# Nanobody recognition of a helical surface on a DUF4939 protein

A tryptophan sits amid a helical surface on the DUF4939 domain-containing protein from Elapidae, with nonpolar side chains and a pair of glutamates nearby. This is the site approached by a 115-residue nanobody. The structures here are computed, so every effect on binding is a prediction and not a measurement.

Target sequence: IKGMGKKGGSSRPGAPVGAIARRRRTPKVPPLEVKYGGDPKELGFFLAQVWNHMEEYGEDFSSEAAKVRCVTRALEGTAAKWMVTLHNDNDPLLMNYDLFMTRLQGWIE

Starting nanobody: QLQLVESGGGLVQAGGSMRLSCAASRNILLHVMGWHRQAPGKQRELVAKIFQPNARYADSVKGRFTISRDNTKNTVYLQMNSLKVEDTAVYYCAAKRVFGTETYWGQGTQVTVSS

Folding the sequences together gives this model.
């Protein structure tokens, strides 16, 4: 929940007074409701769902990596195997949403 | 090269309707298709865009304009209803791969709304 704007002006890091347990940020962005297994015939529909999701919620993600994770959670089958390879290699695509999606799109066709 | 050819523009009285068409020379299945317009002395602005079947609109045209596409004909349409004089502009069709950087443009079609 976003506080009522009373973020004092202090930008000092360090030990704040009364080290108060931070409220865990709740996700604002719902997950994608579709899965994609790698079938080229289904790529267009999958990309349309991703595009619409990012047009609606893209500004609510905390990072480029968070956008990538949103998409990778929807991958199955052969597409998931490709994604696991990226993960094992610590591939920087996992931190760059636009490049990741370009590579995924190009991987299929 | 993706080529885009607009048609359907012309002169129409305020309150009237007009439909623009944009024929693409190649498959547009994985392209975000859009219509932009440029009035004299103004910057080109987005009017509407669509990617299977999801569409987005500029606030100034919401409720009056509808973008649609027919992927089997590689054609995109802009249905414009309740036209106003301020809708007068050159309308351009645009295409961009859904996750890409290159944008292809048509040559534009003039729409003139008279009072």
């Amino acid at each position: 929940i976003k506080g009522m704007g009373k973020k004092g002006g202090s930008s000092r890091p360090g030990a704040p007074v009364g080290a108060i347990a931070r409220r865990r940020r709740t996700p604002k962005v719902p997950p994608l409701e579709v899965k994609y297994g790698g079938d080229p015939k289904e790529l267009g529909f999958f990309l349309a769902q991703v595009w619409n999701h990012m047009e609606e919620y893209g500004e609510d993600f905390s990072s480029e990596a968070a956008k990538v994770r949103c998409v990778t959670r929807a991958l199955e089958g052969t597409a998931a195997k490709w994604m696991v390879t990226l993960h094992n290699d610590n591939d920087p695509l996992l931190m760059n949403y636009d490049l990741f999606m370009t590579r995924l799109q190009g991987w299929i066709e | 090269q993706l080529q885009l050819v607009e048609s359907g523009g012309g002169l129409v009285q305020a309150g009237g309707s007009m439909r623009l068409s944009c024929a693409a020379s190649r498959n547009i299945l994985l392209h975000v298709m859009g219509w932009h317009r440029q009035a004299p002395g103004k910057q080109r602005e987005l009017v509407a865009k669509i990617f299977q079947p999801n569409a987005r609109y500029a606030d100034s045209v919401k409720g009056r304009f509808t973008i649609s596409r027919d992927n089997t004909k590689n054609t995109v349409y802009l249905q414009m209803n309740s036209l106003k004089v301020e809708d007068t502009a050159v309308y351009y069709c645009a295409a961009k791969r859904v996750f890409g950087t290159e944008t292809y443009w048509g040559q534009g079609t003039q729409v003139t709304v008279s009072s």

Numbering is sequential along each chain and follows no antibody scheme. The target's tryptophan is W51, and binder residues V32, K49, F51, N54, V98 and F99 initially gather around it. Binder K49 and R56 form salt bridges with target E55 and E56, respectively. Each step mutates the best design so far, called the baseline.

## The CDR3 and CDR2 patches

For the binder carrying R97S and F99S, predicted association is disfavored relative to the starting design. In CDR3, R97 only grazes target Q105, whereas F99 lies against target L47, V50, W51, Y97 and M101. The double serine variant cannot be placed reliably. Losing the ring is the likelier cause, although the mutations are not separated.

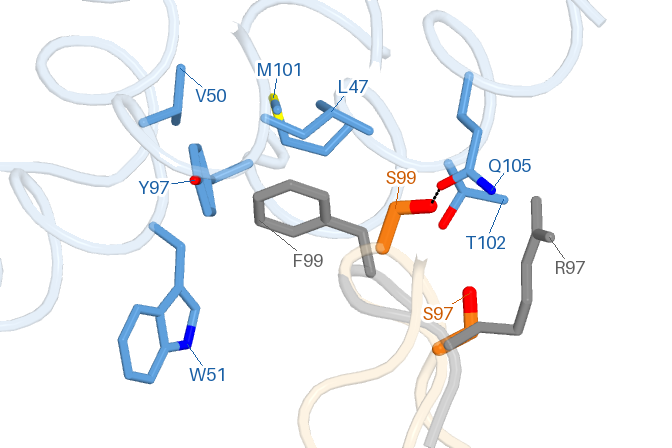
R97S and F99S near target L47, W51, M101 and Q105, with old side chains gray, new ones orange and target residues blue. The close-ups each come from a single predicted structure, whose polar contacts are dashed; the text follows the consensus of the predictions, so the two can differ.

When Q52M and N54F are tested in CDR2, the design should come out far ahead of the baseline. F54 keeps the asparagine's contacts with target W51 and N52 and extends to A48 and Q49, while M52 only brushes A48. Binder L30 also gains contact with target I108. The ring plausibly buries more of the helix, but the gain belongs to the pair, and both are carried forward.

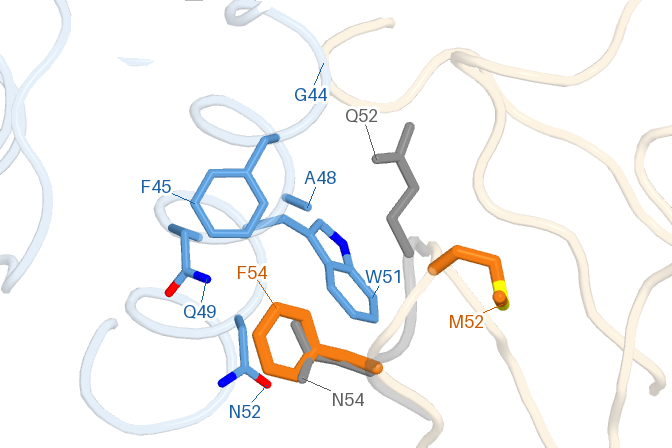
Q52M and N54F beside target G44, F45, A48, Q49, W51 and N52.

Provided H31Y and F54N are present, the binder's modeled hold loosens sharply. Position 31 in CDR1 makes no lasting target contact with either side chain, while the restored asparagine gives up target A48 and Q49. This supports a role for the ring at 54, though an indirect cost from the tyrosine remains possible.

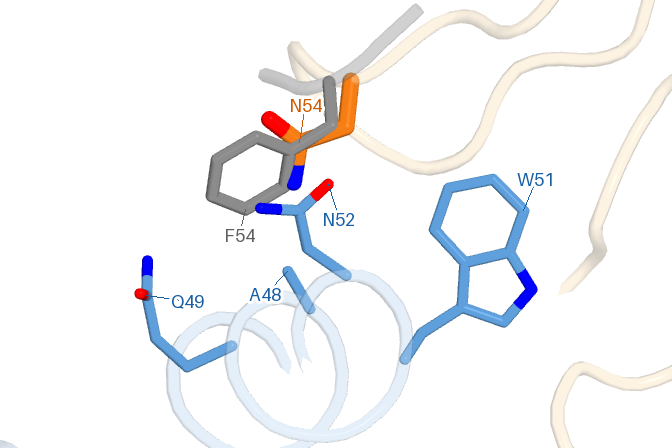
F54N beside target A48, Q49, W51 and N52.

Together, R56N and F99M appear to impair predicted binding severely. The arginine's salt bridge to target E56 and hydrogen bonds to N52 give way to a hydrogen bond with E55. Methionine at 99 packs only against target M101, and binder L30 leaves I108. Charge pairing and nonpolar burial both suffer, so neither mutation can be blamed alone.

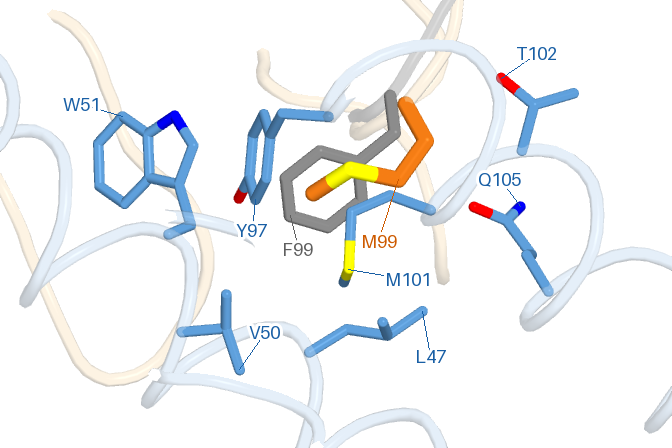
F99M among target L47, V50, W51, Y97 and M101.

## The CDR1 edge and binder position 99

With L30T in place, the binder is predicted to underperform the baseline by a wide margin. Leucine reaches target I108, whereas the shorter, more polar threonine finds no stable partner. Binder R97 also loses the salt bridge it makes with target E109 in the baseline, and F99 loses target V50. The leucine may therefore help to seat CDR3 as well.

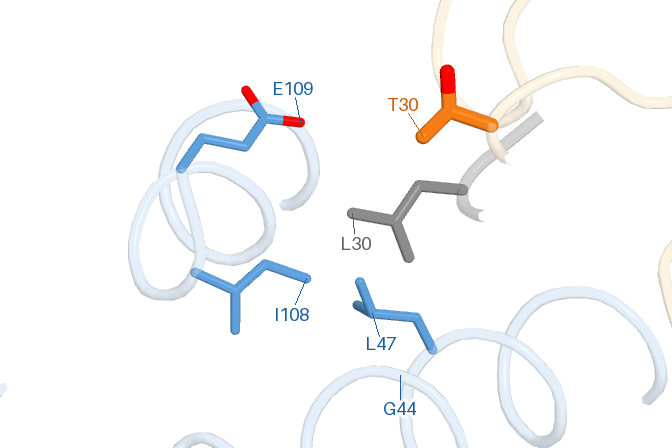
L30T near target G44, L47, I108 and E109.

For the binder carrying L30K and F99Q, computed association is strongly disfavored relative to the baseline. The side chains that met target I108 and the patch around L47 and M101 become charged and polar, respectively. No dependable binding geometry emerges, plausibly because these groups are costly to strip of water against a nonpolar surface.

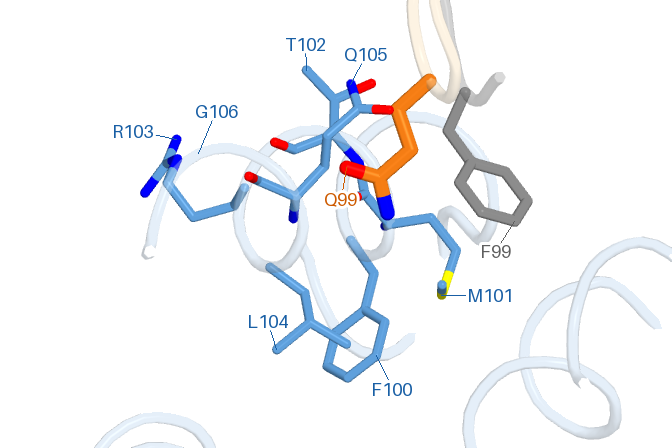
F99Q, laid onto the baseline pose, near target F100, M101, T102 and Q105.

If F99W is tested, its predicted binding should be about level with the baseline. The indole covers the same target patch as phenylalanine, adds packing against Q105 and hydrogen-bonds to Y97, but the backbone hydrogen bond to T102 is lost. Binder M52 also settles against target G44 and A48. The site seems to accept either aromatic ring without a clear preference, and F99 stays.

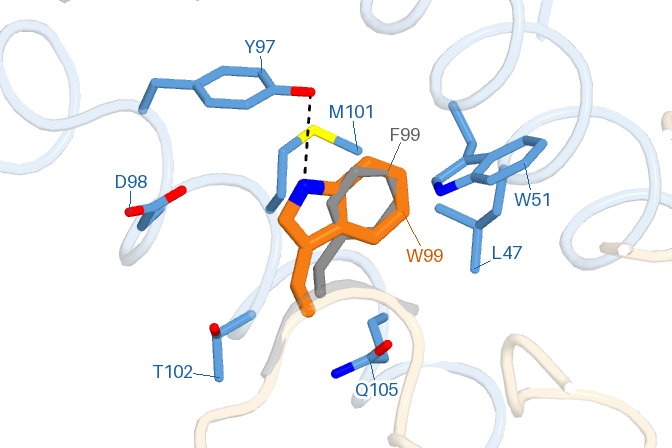
F99W among target L47, W51, Y97, M101, T102 and Q105.

## Charges and rings around target W51

With K49W and M52V present, the binder's hold is expected to loosen greatly. Tryptophan at 49 touches target W51 and E55 but cannot replace the lysine's salt bridge. Valine at 52, like methionine, only skims target A48. Binder F54 loses its packing against W51, and R56 against E55, which suggests that the bulky indole may disturb its neighbors.

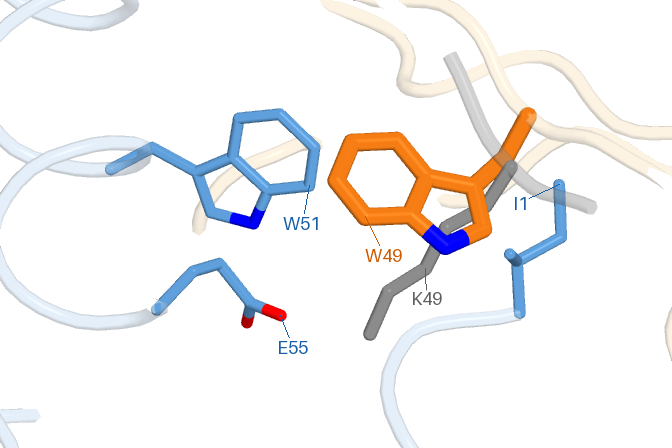
K49W near target I1, W51 and E55.

K49G appears to impair modeled binding severely. Glycine loses both the packing against target W51 and the salt bridge to E55, with no other contact changes evident. Lysine seems suited to this spot because it offers a hydrocarbon stem to the ring and a positive tip to the carboxylate.

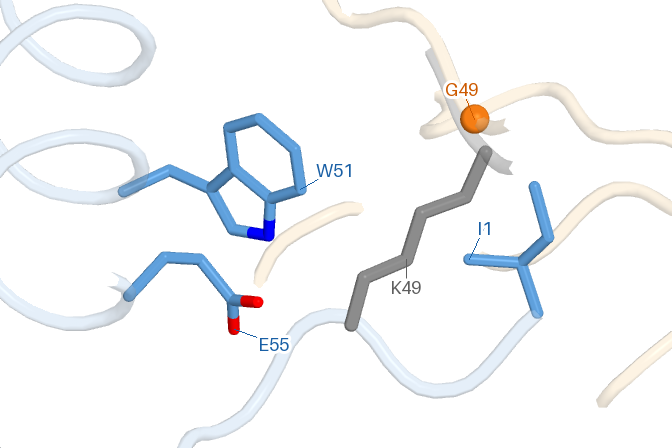
K49G near target I1, W51 and E55.

With F54A and R97P in place, the binder is predicted to fall far short of the baseline, and its placement becomes uncertain. Alanine removes the ring that covered target A48, Q49, W51 and N52. Proline removes the charge that paired with target E109 and may also distort CDR3. Either could account for the loss.

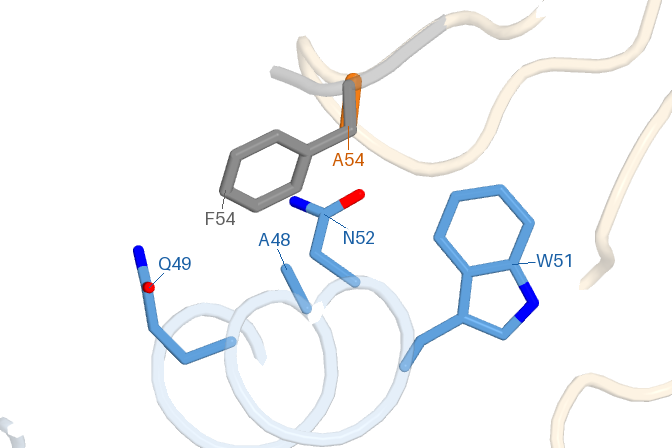
F54A beside target A48, Q49, W51 and N52.

For the binder carrying K49Y and F99M, predicted association is heavily disfavored. Tyrosine has no positive charge for target E55, and methionine has no flat ring for the nonpolar patch. The model yields no trustworthy arrangement of the complex, so these explanations rest on the baseline's contacts and on earlier steps.

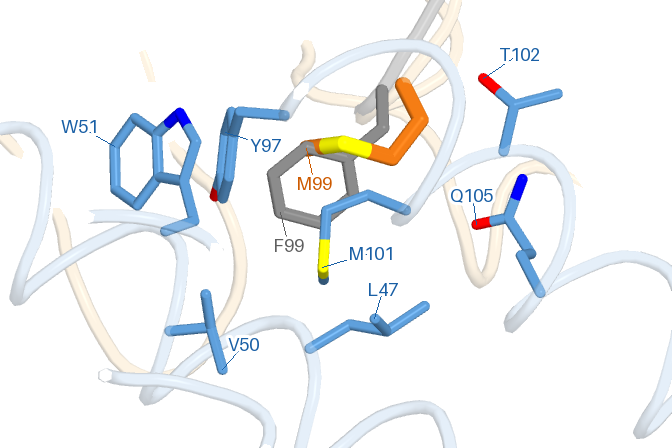
F99M near target L47, W51, Y97, M101 and Q105.

If F99R is tested, it should come out far behind the baseline in computed binding. The mutation puts a charge where the phenyl ring met target L47, V50, W51, Y97 and M101, and no convincing bound structure results. Arginine is large, but its guanidinium group is probably too costly to bury here.

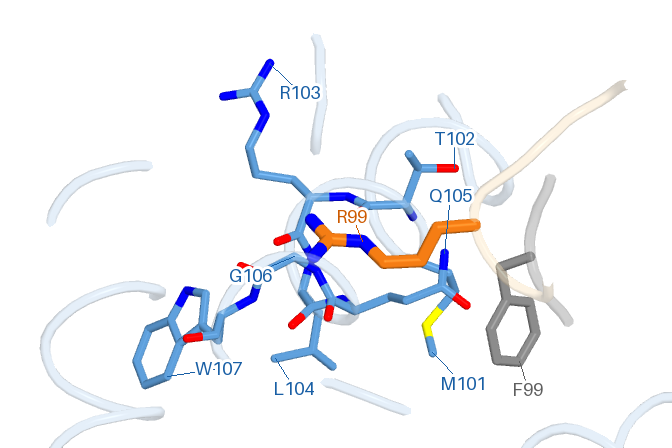
F99R, laid onto the baseline pose, near target M101, T102, Q105 and W107.

## The surface around target L47 and F45

Provided V98G is present, the binder's predicted hold tightens. Valine's contact with target W51 disappears, and the glycine backbone forms a hydrogen bond to Q105. Binder M52 now rests against target G44, F45 and A48, although R97 loses its salt bridge to E109. A smaller, more flexible residue may let the loops settle more closely, and G98 joins the baseline.

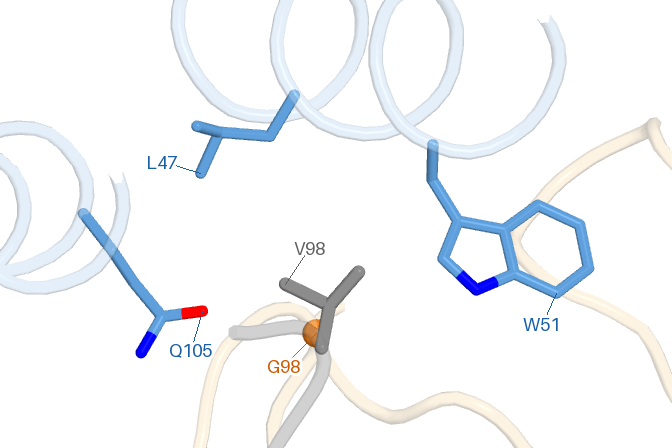
V98G near target L47, W51 and Q105.

F51V appears to weaken computed binding greatly. Valine in this CDR2 position still meets target A48 and W51 but no longer reaches L47. Binder M52 also loses its packing against G44, F45 and A48, and the return of the salt bridge from binder R97 to target E109 does not compensate. The ring's reach probably helps seat this part of the loop.

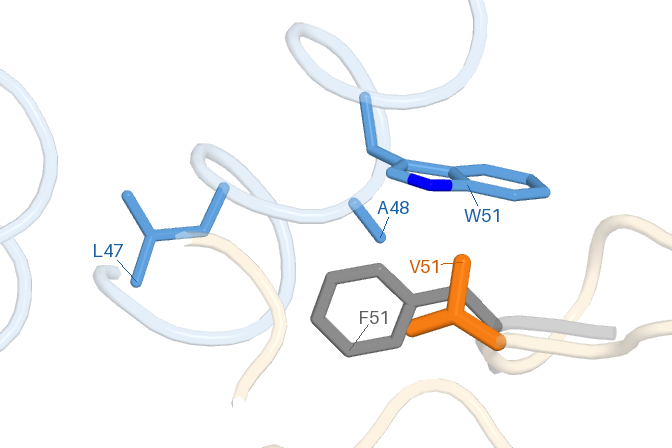
F51V beside target L47, A48 and W51.

With G98L in place, the binder is expected to trail the baseline by a long way. Leucine gains packing against target L47 and W51 but forfeits the backbone hydrogen bond to Q105, and binder M52 again loses G44, F45 and A48. Since valine also fares less well than glycine, bulk here seems to buy local contact at the expense of the wider fit.

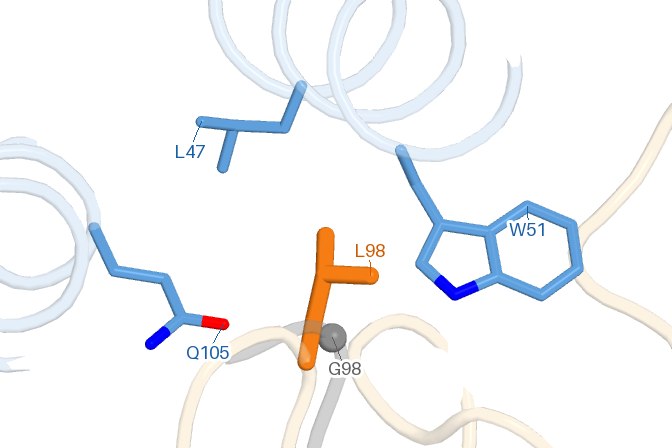
G98L near target L47, W51 and Q105.

For the binder carrying F99L, modeled association is strongly disfavored relative to the baseline. Leucine retains target V50, W51 and M101 but loses L47, Y97 and the backbone hydrogen bonds to T102 and Q105. Binder L30 and M52 also lose contacts, while binder R97 and T101 gain target E109 and D98, respectively. Hydrophobicity alone seems insufficient without the breadth of an aromatic ring.

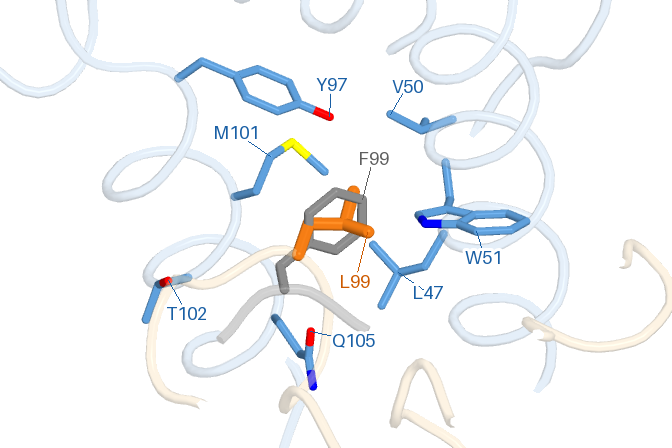
F99L among target L47, V50, W51, Y97 and M101.

If M52E and P53E are tested, predicted binding should fall far behind the baseline. Binder M52 covers target G44, F45 and A48, and P53 leans on F45. With adjacent glutamates in their place, the binder finds no well-defined position. Negative charge probably suits this nonpolar rim poorly, and losing the proline may also loosen CDR2.

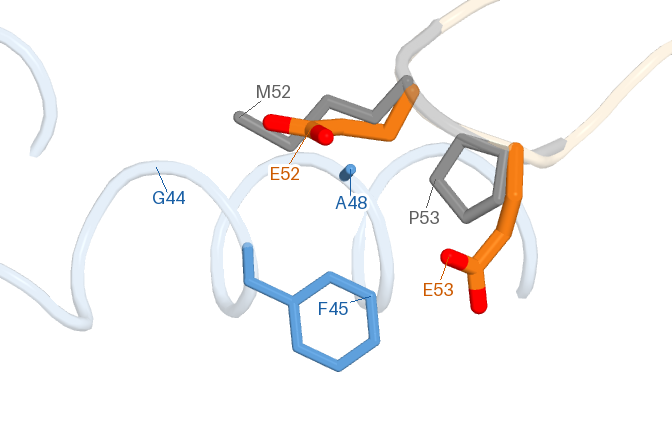
M52E and P53E, laid onto the baseline pose, near target G44, F45 and A48.

## The interface as a whole

The best design carries Q52M, N54F and V98G. It is predicted to bind far better than the starting nanobody, and its interface is modeled with confidence.

Final nanobody: QLQLVESGGGLVQAGGSMRLSCAASRNILLHVMGWHRQAPGKQRELVAKIFMPFARYADSVKGRFTISRDNTKNTVYLQMNSLKVEDTAVYYCAAKRGFGTETYWGQGTQVTVSS

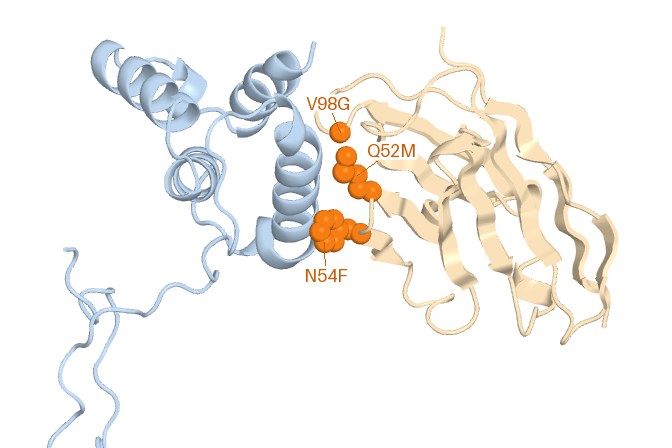
The whole final complex, with the target pale blue, the binder pale orange and the side chains that differ from the start as orange spheres.

The predictions favor a binder that surrounds target W51 with aromatic side chains. Binder position 99 calls for phenylalanine or tryptophan to span the patch from target L47 to M101, and position 51 for a residue with phenylalanine's reach. Phenylalanine also appears favored at 54, alongside nonpolar M52 and P53 facing target F45, although these positions are only ever changed in combination. At the edge, leucine at binder position 30 suits target I108, while glycine at 98 allows a backbone hydrogen bond to target Q105.

Opposite target E55 and E56, the models favor long, positively charged side chains, with direct evidence for binder K49 and less certain support for R56. They disfavor removing those charges, placing polar or charged groups against the nonpolar patches, shrinking the aromatic rings, and adding bulk at position 98, even when that bulk makes new contacts of its own.